Design review of a nanobody against a cupin barrel protein

The starting design was a nanobody modelled against a Cupin 2 conserved barrel domain-containing protein from Sphingomonadaceae, with its CDR3 loop seated on a largely hydrophobic patch. All structures were predictions, and every outcome was inferred from them rather than measured.

Target sequence: MIQDKKFHIFRADNMAKLAEADIMTMVPPTKGIEEMMACVDAGLPDGTASQVIFSGFGLSLVRVWFKKHFPLPLHSHDADCVYYIIAGGVKLGTEELGPGDGFFIPAGVPYTYRPGAQGVELIEVRNSARFDYRERSTAAFWKKALKTVQENHSDWVQPAAR

Starting nanobody: QVQLVESGGGLVQAGDSLRLSCAASGRTFSISIMGWFRQAPGKERERVASIPLNSDYTDYADSVKGRFTISRDNAKRTLYLQMNTLKPEDTAVYYCAAMTNLWKMYWGQGTQVTVSS

The two are predicted to dock like this:
Amino acid sequence: MIQDKKFHIFRADNMAKLAEADIMTMVPPTKGIEEMMACVDAGLPDGTASQVIFSGFGLSLVRVWFKKHFPLPLHSHDADCVYYIIAGGVKLGTEELGPGDGFFIPAGVPYTYRPGAQGVELIEVRNSARFDYRERSTAAFWKKALKTVQENHSDWVQPAAR
Amino acid sequence: QVQLVESGGGLVQAGDSLRLSCAASGRTFSISIMGWFRQAPGKERERVASIPLNSDYTDYADSVKGRFTISRDNAKRTLYLQMNTLKPEDTAVYYCAAMTNLWKMYWGQGTQVTVSS
Repeated sequence: MIQDKKFHIFRADNMAKLAEADIMTMVPPTKGIEEMMACVDAGLPDGTASQVIFSGFGLSLVRVWFKKHFPLPLHSHDADCVYYIIAGGVKLGTEELGPGDGFFIPAGVPYTYRPGAQGVELIEVRNSARFDYRERSTAAFWKKALKTVQENHSDWVQPAAR
Repeated sequence: QVQLVESGGGLVQAGDSLRLSCAASGRTFSISIMGWFRQAPGKERERVASIPLNSDYTDYADSVKGRFTISRDNAKRTLYLQMNTLKPEDTAVYYCAAMTNLWKMYWGQGTQVTVSS
């Protein structure tokens, strides 16, 4: 997180991984942990990557990749979120969204989306430098997700363009 | 960014007890769930027990329920596994694991537990 409020340049080759950064606090589920862990064991983390573009001064920007059909659980954040699609696409409810499209999710509102057959690359913008990830899904979601992880994992571990 | 170091393994006889410890260091503030896994020779790694760091909800594999207890000391950043009434089939390398953001897993080096009949 940037501490000194001055002119700042950020470069694509120097961005921290969100998984290793301290700007997101993951609030763990109290139910369905066994089912979630089965998905992790099957390779769920290989289906996603994220980089911190910028964090500071009431703002954060995160660049996210989800591989094809990644089973994103229902969740919420404690900050307002704007999403902008760079490549690939998602299904959000009945809407198909592609490059140049986006959506807004208010703080505290549970949401999910389904990355498509080409996966998705998107930018997440929040009106806070730090934010939470609060999982809201169920054991039933994770049981179904296990099949999806098993079916796609070999494709997820192929070398990505980026 | 999270380092995990197990200790407390060894050779014991059936019916004995053993307590494993896992010291966590590095960016431990990002850990959401910790757990113990084990792997016997020629077998797949299996989950033994897990505990979220924000609740007392603990979860156990059926094979160890009633015999093993997972616990944590947040001040010492240490996870424990109390293993009572050990059986030869509990023989395995025991691994400490931690999950951080985006389901990222960190693993310790493992500690050998051998239970002789």

Numbering runs sequentially along each chain, not by an antibody scheme. The binder's Trp103 lay among the target's Met26, Met36, Val40, Leu44, Phe70, Pro73 and Trp142. CDR1 and CDR2 covered the stretch around target Pro28, while framework Arg47 formed a salt bridge with target Glu34. Every swap below was in the binder and was made on the best design so far.

The first round swapped Arg27 to Asn and Trp103 to Leu. The arginine had grazed target Glu20 and Asp22, and the tryptophan had filled the hydrophobic patch. The pair ranked worse. The pose changed, Asn27 made no lasting contact, and Leu103 reached only target Met26 and Met36. Leucine was probably too small to replace the broad indole ring, though neither swap was tested alone.

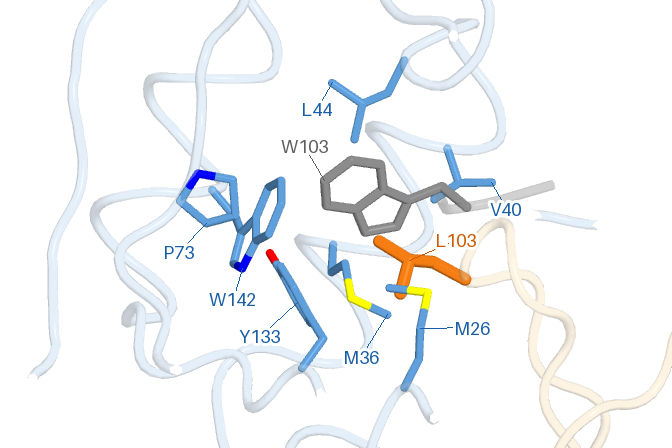
Trp103 to Leu near target Met26, Met36 and Trp142, with the old side chain gray, the new one orange and target residues blue. Here and below, any dashes link polar atoms that lie close in one sampled model; only those that persist from model to model count as bonds in the text.

Next came Pro52 to Ala and Asn101 to Ser. The proline had rested on target Pro28 and Ile33; the asparagine had touched target Ala19 and Met24, hydrogen bonding to the Met24 backbone. The swaps were predicted to be tolerated but were not kept. Ala52 only brushed Pro28, yet Ser101 preserved the backbone bond and binder Tyr57 gained one to target Thr30, perhaps offsetting the lost packing.

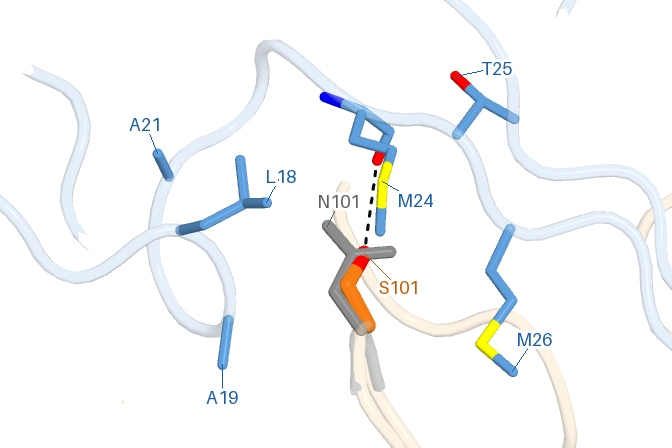
Asn101 to Ser beside target Ala19 and Met24.

Leu102, which lay against target Leu18, was then swapped to Gln. The ranking stayed about level, and leucine remained. Glutamine kept the Leu18 contact and added a hydrogen bond to target Ser50, suggesting that this site accepted either a nonpolar or a neutral polar side chain.

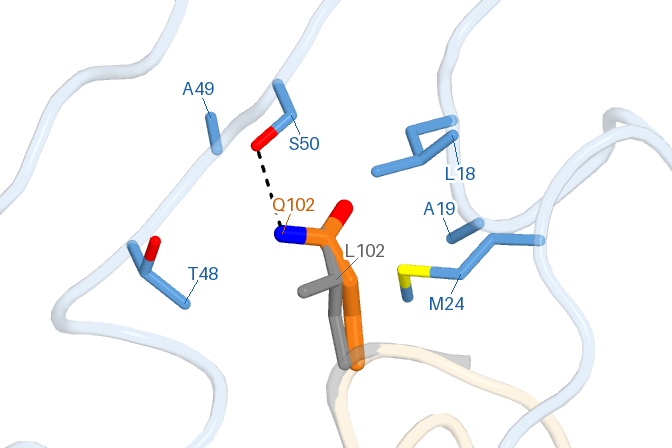
Leu102 to Gln near target Leu18 and Ser50.

The fourth round combined Asn54 to Leu with Met99 to Phe, replacing residues that had touched target Pro28 and Met36, respectively. This design was expected to be a much weaker binder. Phe99 still met Met36, but Leu54 found no stable partner, and binder Pro52 and Asp59 lost contacts. A rigid ring may have fitted less easily than flexible methionine, although either swap could have been responsible.

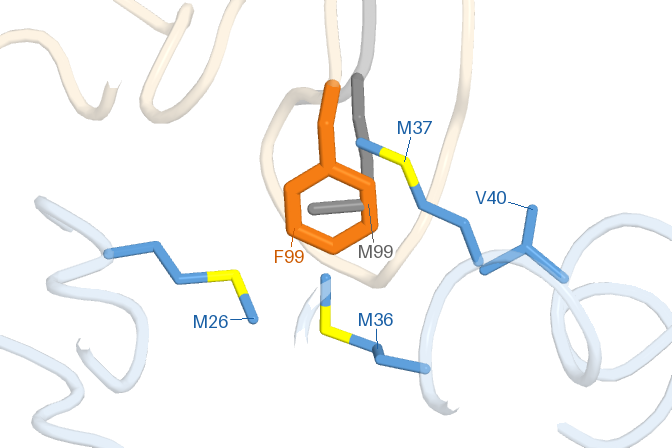
Met99 to Phe near target Met26 and Met36.

Ser55 to Asn and Thr100 to Asp followed. The serine had skimmed target Thr30, and the threonine target Ala19 and Met26. The result ranked about the same and was set aside. Both new side chains stayed peripheral, while the pose shifted and traded some contacts for others, apparently without net gain.

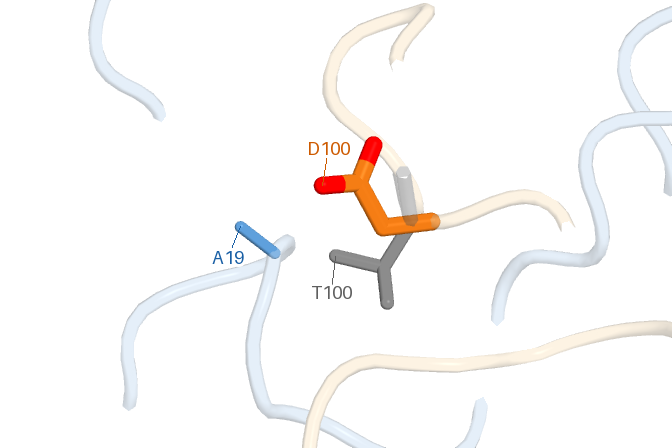
Thr100 to Asp beside target Ala19.

The sixth round swapped Pro52 to Ile and Leu53 to Ile. Pro52 had sat on target Pro28 and Ile33, whereas Leu53 had no consistent contact. The pair ranked better and became the best design so far. Ile52 extended the packing to target Thr30, and binder Tyr57 hydrogen bonded to that residue's backbone. A branched hydrocarbon plausibly suited this nonpolar surface, though Ile53, still away from the target, could have helped indirectly.

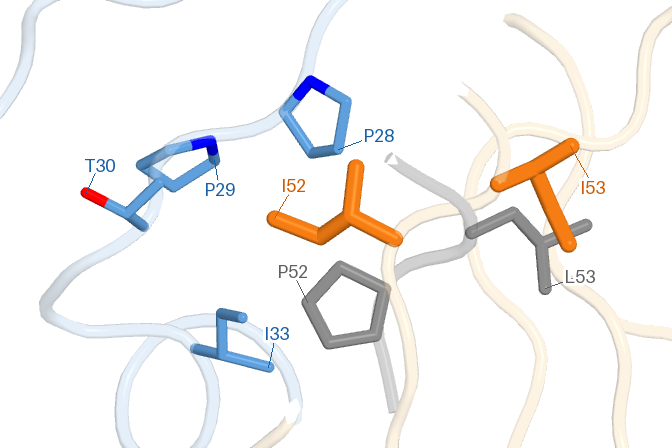
Pro52 to Ile and Leu53 to Ile near target Pro28, Thr30 and Ile33.

The binder's Ile33, which touched target Pro28, was next swapped to Leu. This was predicted to be advantageous and was carried forward. Leucine met the target's Ile33 instead, and binder Met99 gained contact with target Met26. With size and hydrophobicity essentially unchanged, the benefit probably came from shape.

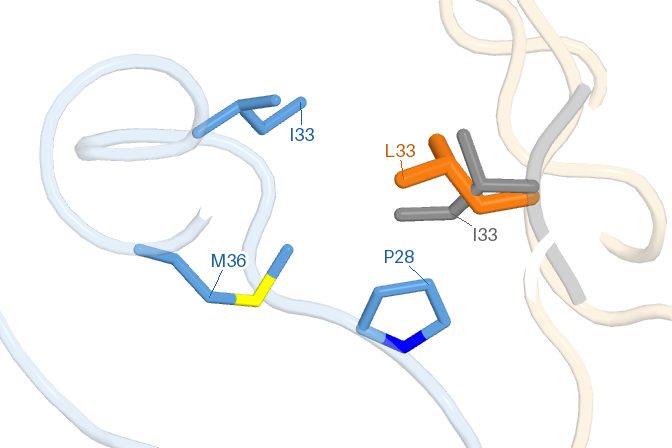
Binder Ile33 to Leu among target Pro28, Ile33 and Met36.

The eighth round paired Ile52 to Arg with Leu102 to Pro. The isoleucine had covered target Pro28 and Thr30, and the leucine target Leu18 and Ala19. The design ranked far worse. Arg52 retained only Pro28, and Pro102 only Ala19. A charge on a nonpolar surface and a proline constraining CDR3 were both plausible causes.

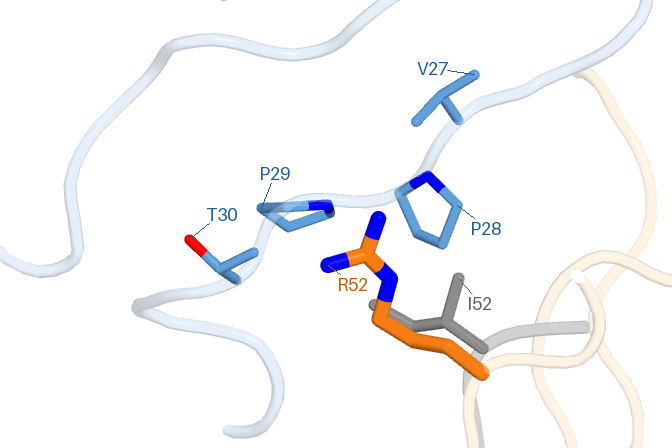
Ile52 to Arg near target Pro28 and Thr30.

Asn101 to Met was then tried with Trp103 to His. Asn101 had bonded to the target's Met24 backbone, and Trp103 had occupied the hydrophobic patch, now including target Tyr133. The swaps were predicted to be severely damaging. No reliable binding arrangement emerged, so new contacts could not be assigned. Methionine's side chain cannot donate a hydrogen bond, and histidine is smaller and more polar than tryptophan, so both anchors may have suffered.

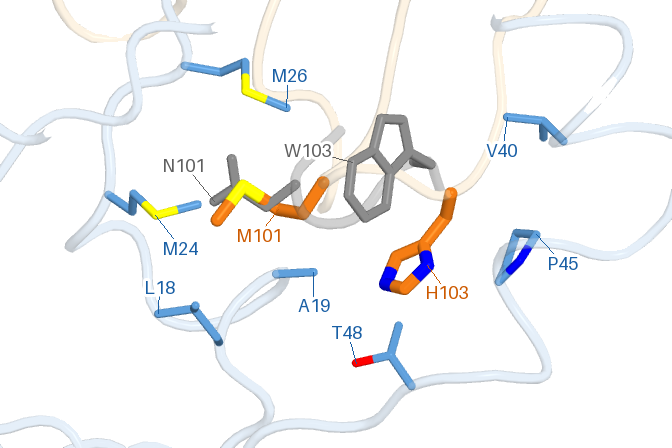
Trp103 to His and Asn101 to Met near target Met24, Met26 and Val40.

The tenth round made Ser32 to Asn and Ser50 to Glu. Ser32 had lain against target Met26 and Pro28, while the binder's Ser50 had just reached target Ile33. A weaker binder was expected. Asn32 kept both partners, Glu50 pressed on Ile33, and binder Met99 lost target Met26. Placing a carboxylate against hydrocarbon may have been costly, as may the extra bulk at position 32.

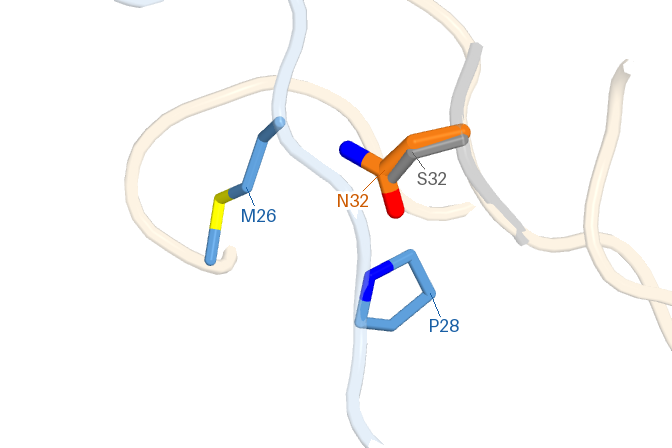
Ser32 to Asn beside target Met26 and Pro28.

Leu33, resting on the target's Ile33, was swapped to Asn. It ranked worse, so leucine stayed. Asparagine touched target Pro28 instead, and binder Ser32 and Ile52 both lost packing. A polar amide seemed a poor match for these hydrophobic neighbors.

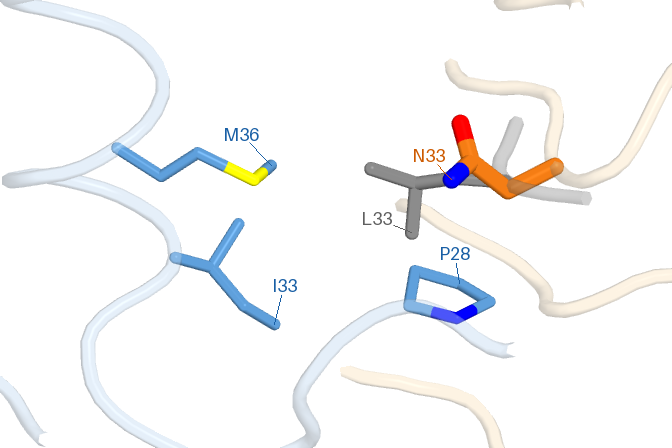
Leu33 to Asn among target Pro28, Ile33 and Met36.

The twelfth round swapped Asn54 to Ala and Ser55 to Asn. Asn54 had lightly touched target Thr25 and Met26, and Ser55 had no regular partner. The design was expected to be a stronger binder and was adopted. Ala54 settled against target Val27, which Asn55 grazed. A small methyl group may have let the loop sit closer, but the credit could not be divided.

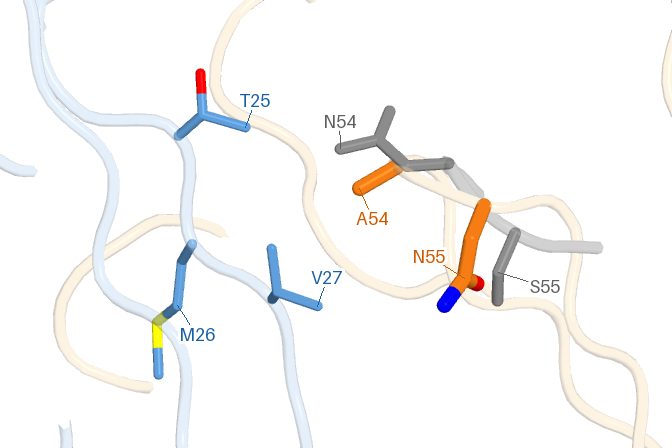
Asn54 to Ala and Ser55 to Asn near target Thr25, Met26 and Val27.

Thr100 to Asp and Leu102 to Gln then returned together. Thr100 had brushed target Ala19 and Met26, and Leu102 by now leaned on Ala19. The combination ranked better and became the best design so far. Gln102 touched target Leu18 and hydrogen bonded to target Ser50, Asp100 stayed marginal, and Trp103 gained target Pro45, though Ala54 lost Val27. Neither swap had brought a gain earlier, so the benefit likely depended on their pairing or on the intervening changes.

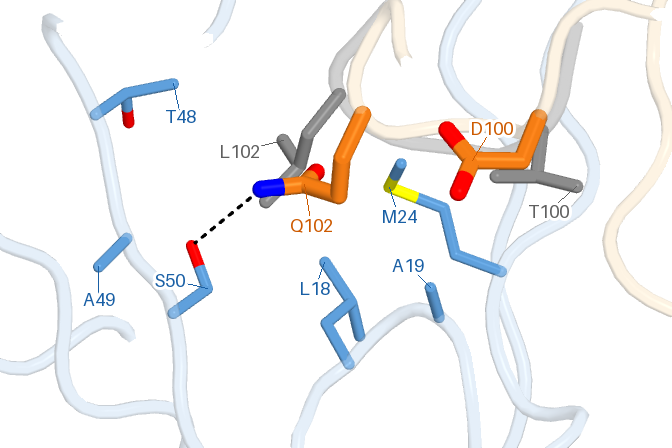
Leu102 to Gln and Thr100 to Asp near target Leu18, Ala19 and Ser50.

The fourteenth round tested Arg27 to Lys and Ser32 to Arg. Arg27 now formed a salt bridge with target Glu20, and Ser32 sat against target Met26 and Pro28. The ranking fell sharply. Lys27 lost the bridge, while Arg32 kept the serine's partners and added target Thr25. The missing bridge or a bulky charge on a mostly nonpolar surface could have explained the drop.

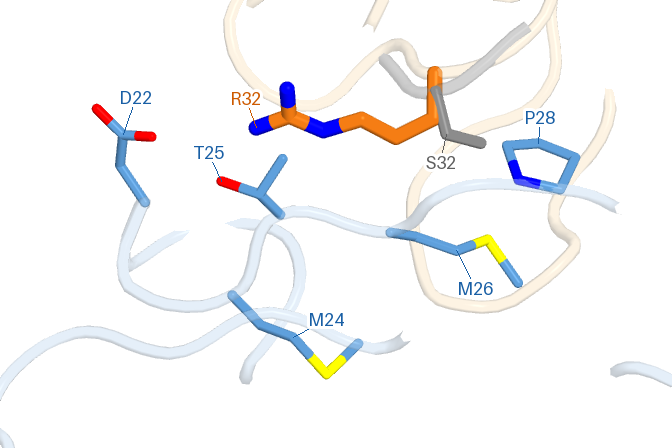
Ser32 to Arg near target Thr25, Met26 and Pro28.

Phe29, which lay on target Glu20 and Asp22, was swapped to His. This was predicted to be tolerated but was not retained. Histidine kept Asp22 and hydrogen bonded to the Glu20 backbone, while binder Arg27 lost its salt bridge, so gain and loss may have cancelled.

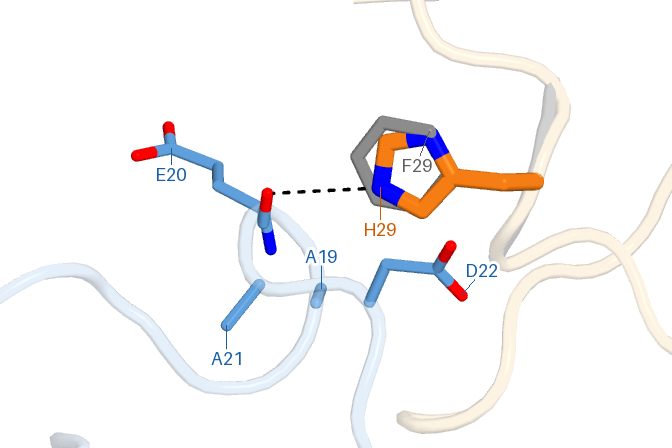
Phe29 to His beside target Glu20 and Asp22.

Ser30 to Lys was combined with Tyr57 to Pro. Ser30 had hydrogen bonded to the target's Ala19 backbone, and Tyr57 had rested on target Thr30. The pair was predicted to be highly damaging. The nanobody took a different pose in which neither new residue held the target, perhaps because CDR1 and CDR2 each lost a support at once.

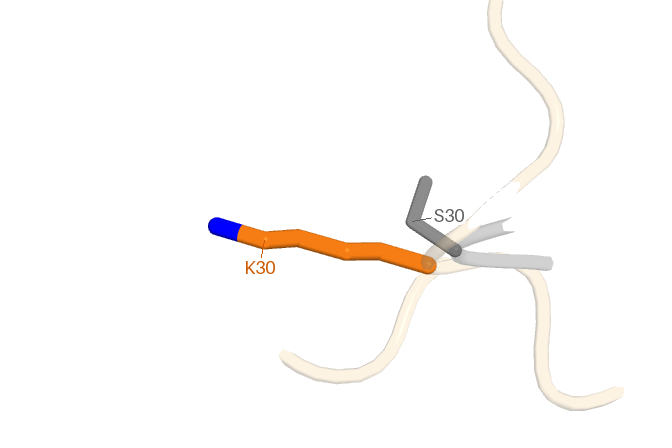
Ser30 to Lys, with the old binder laid onto the new pose and no target residue close enough to be drawn.

The overall best design came from the thirteenth round. It carried Ile33 to Leu, Pro52 to Ile, Leu53 to Ile, Asn54 to Ala, Ser55 to Asn, Thr100 to Asp and Leu102 to Gln. It ranked far better than the start, with a confidently predicted interface.

Final nanobody: QVQLVESGGGLVQAGDSLRLSCAASGRTFSISLMGWFRQAPGKERERVASIIIANDYTDYADSVKGRFTISRDNAKRTLYLQMNTLKPEDTAVYYCAAMDNQWKMYWGQGTQVTVSS

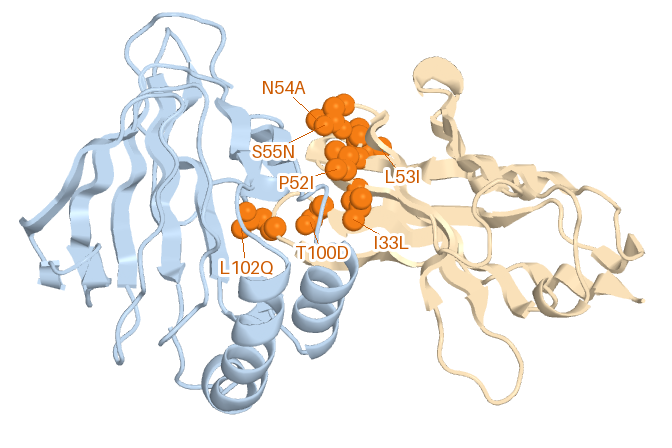
The whole final complex, with the target pale blue, the binder pale orange and side chains that differ from the start as orange spheres.

For this target, the predictions favored a hydrophobic center: the binder's large Trp103 ring in the patch around target Met26, Met36 and Trp142, flanked by Met99 and Met105. They favored aliphatic Leu33 and Ile52 near the target's Pro28 to Ile33 stretch, with Tyr57 on target Thr30 and small residues at binder positions 32 and 54. Around the rim, the best model used hydrogen bonds from binder Ser30, Asn101 and Gln102 to target Ala19, Met24 and Ser50, and salt bridges from binder Arg27 and Arg47 to target Glu20 and Glu34, respectively.

The clearest thing to avoid was a polar amide at binder position 33. On the less certain evidence of paired swaps, the predictions also disfavored shrinking Trp103, placing charges at binder positions 30, 32, 50 or 52, putting a rigid ring at 99, and introducing proline at 57 or 102.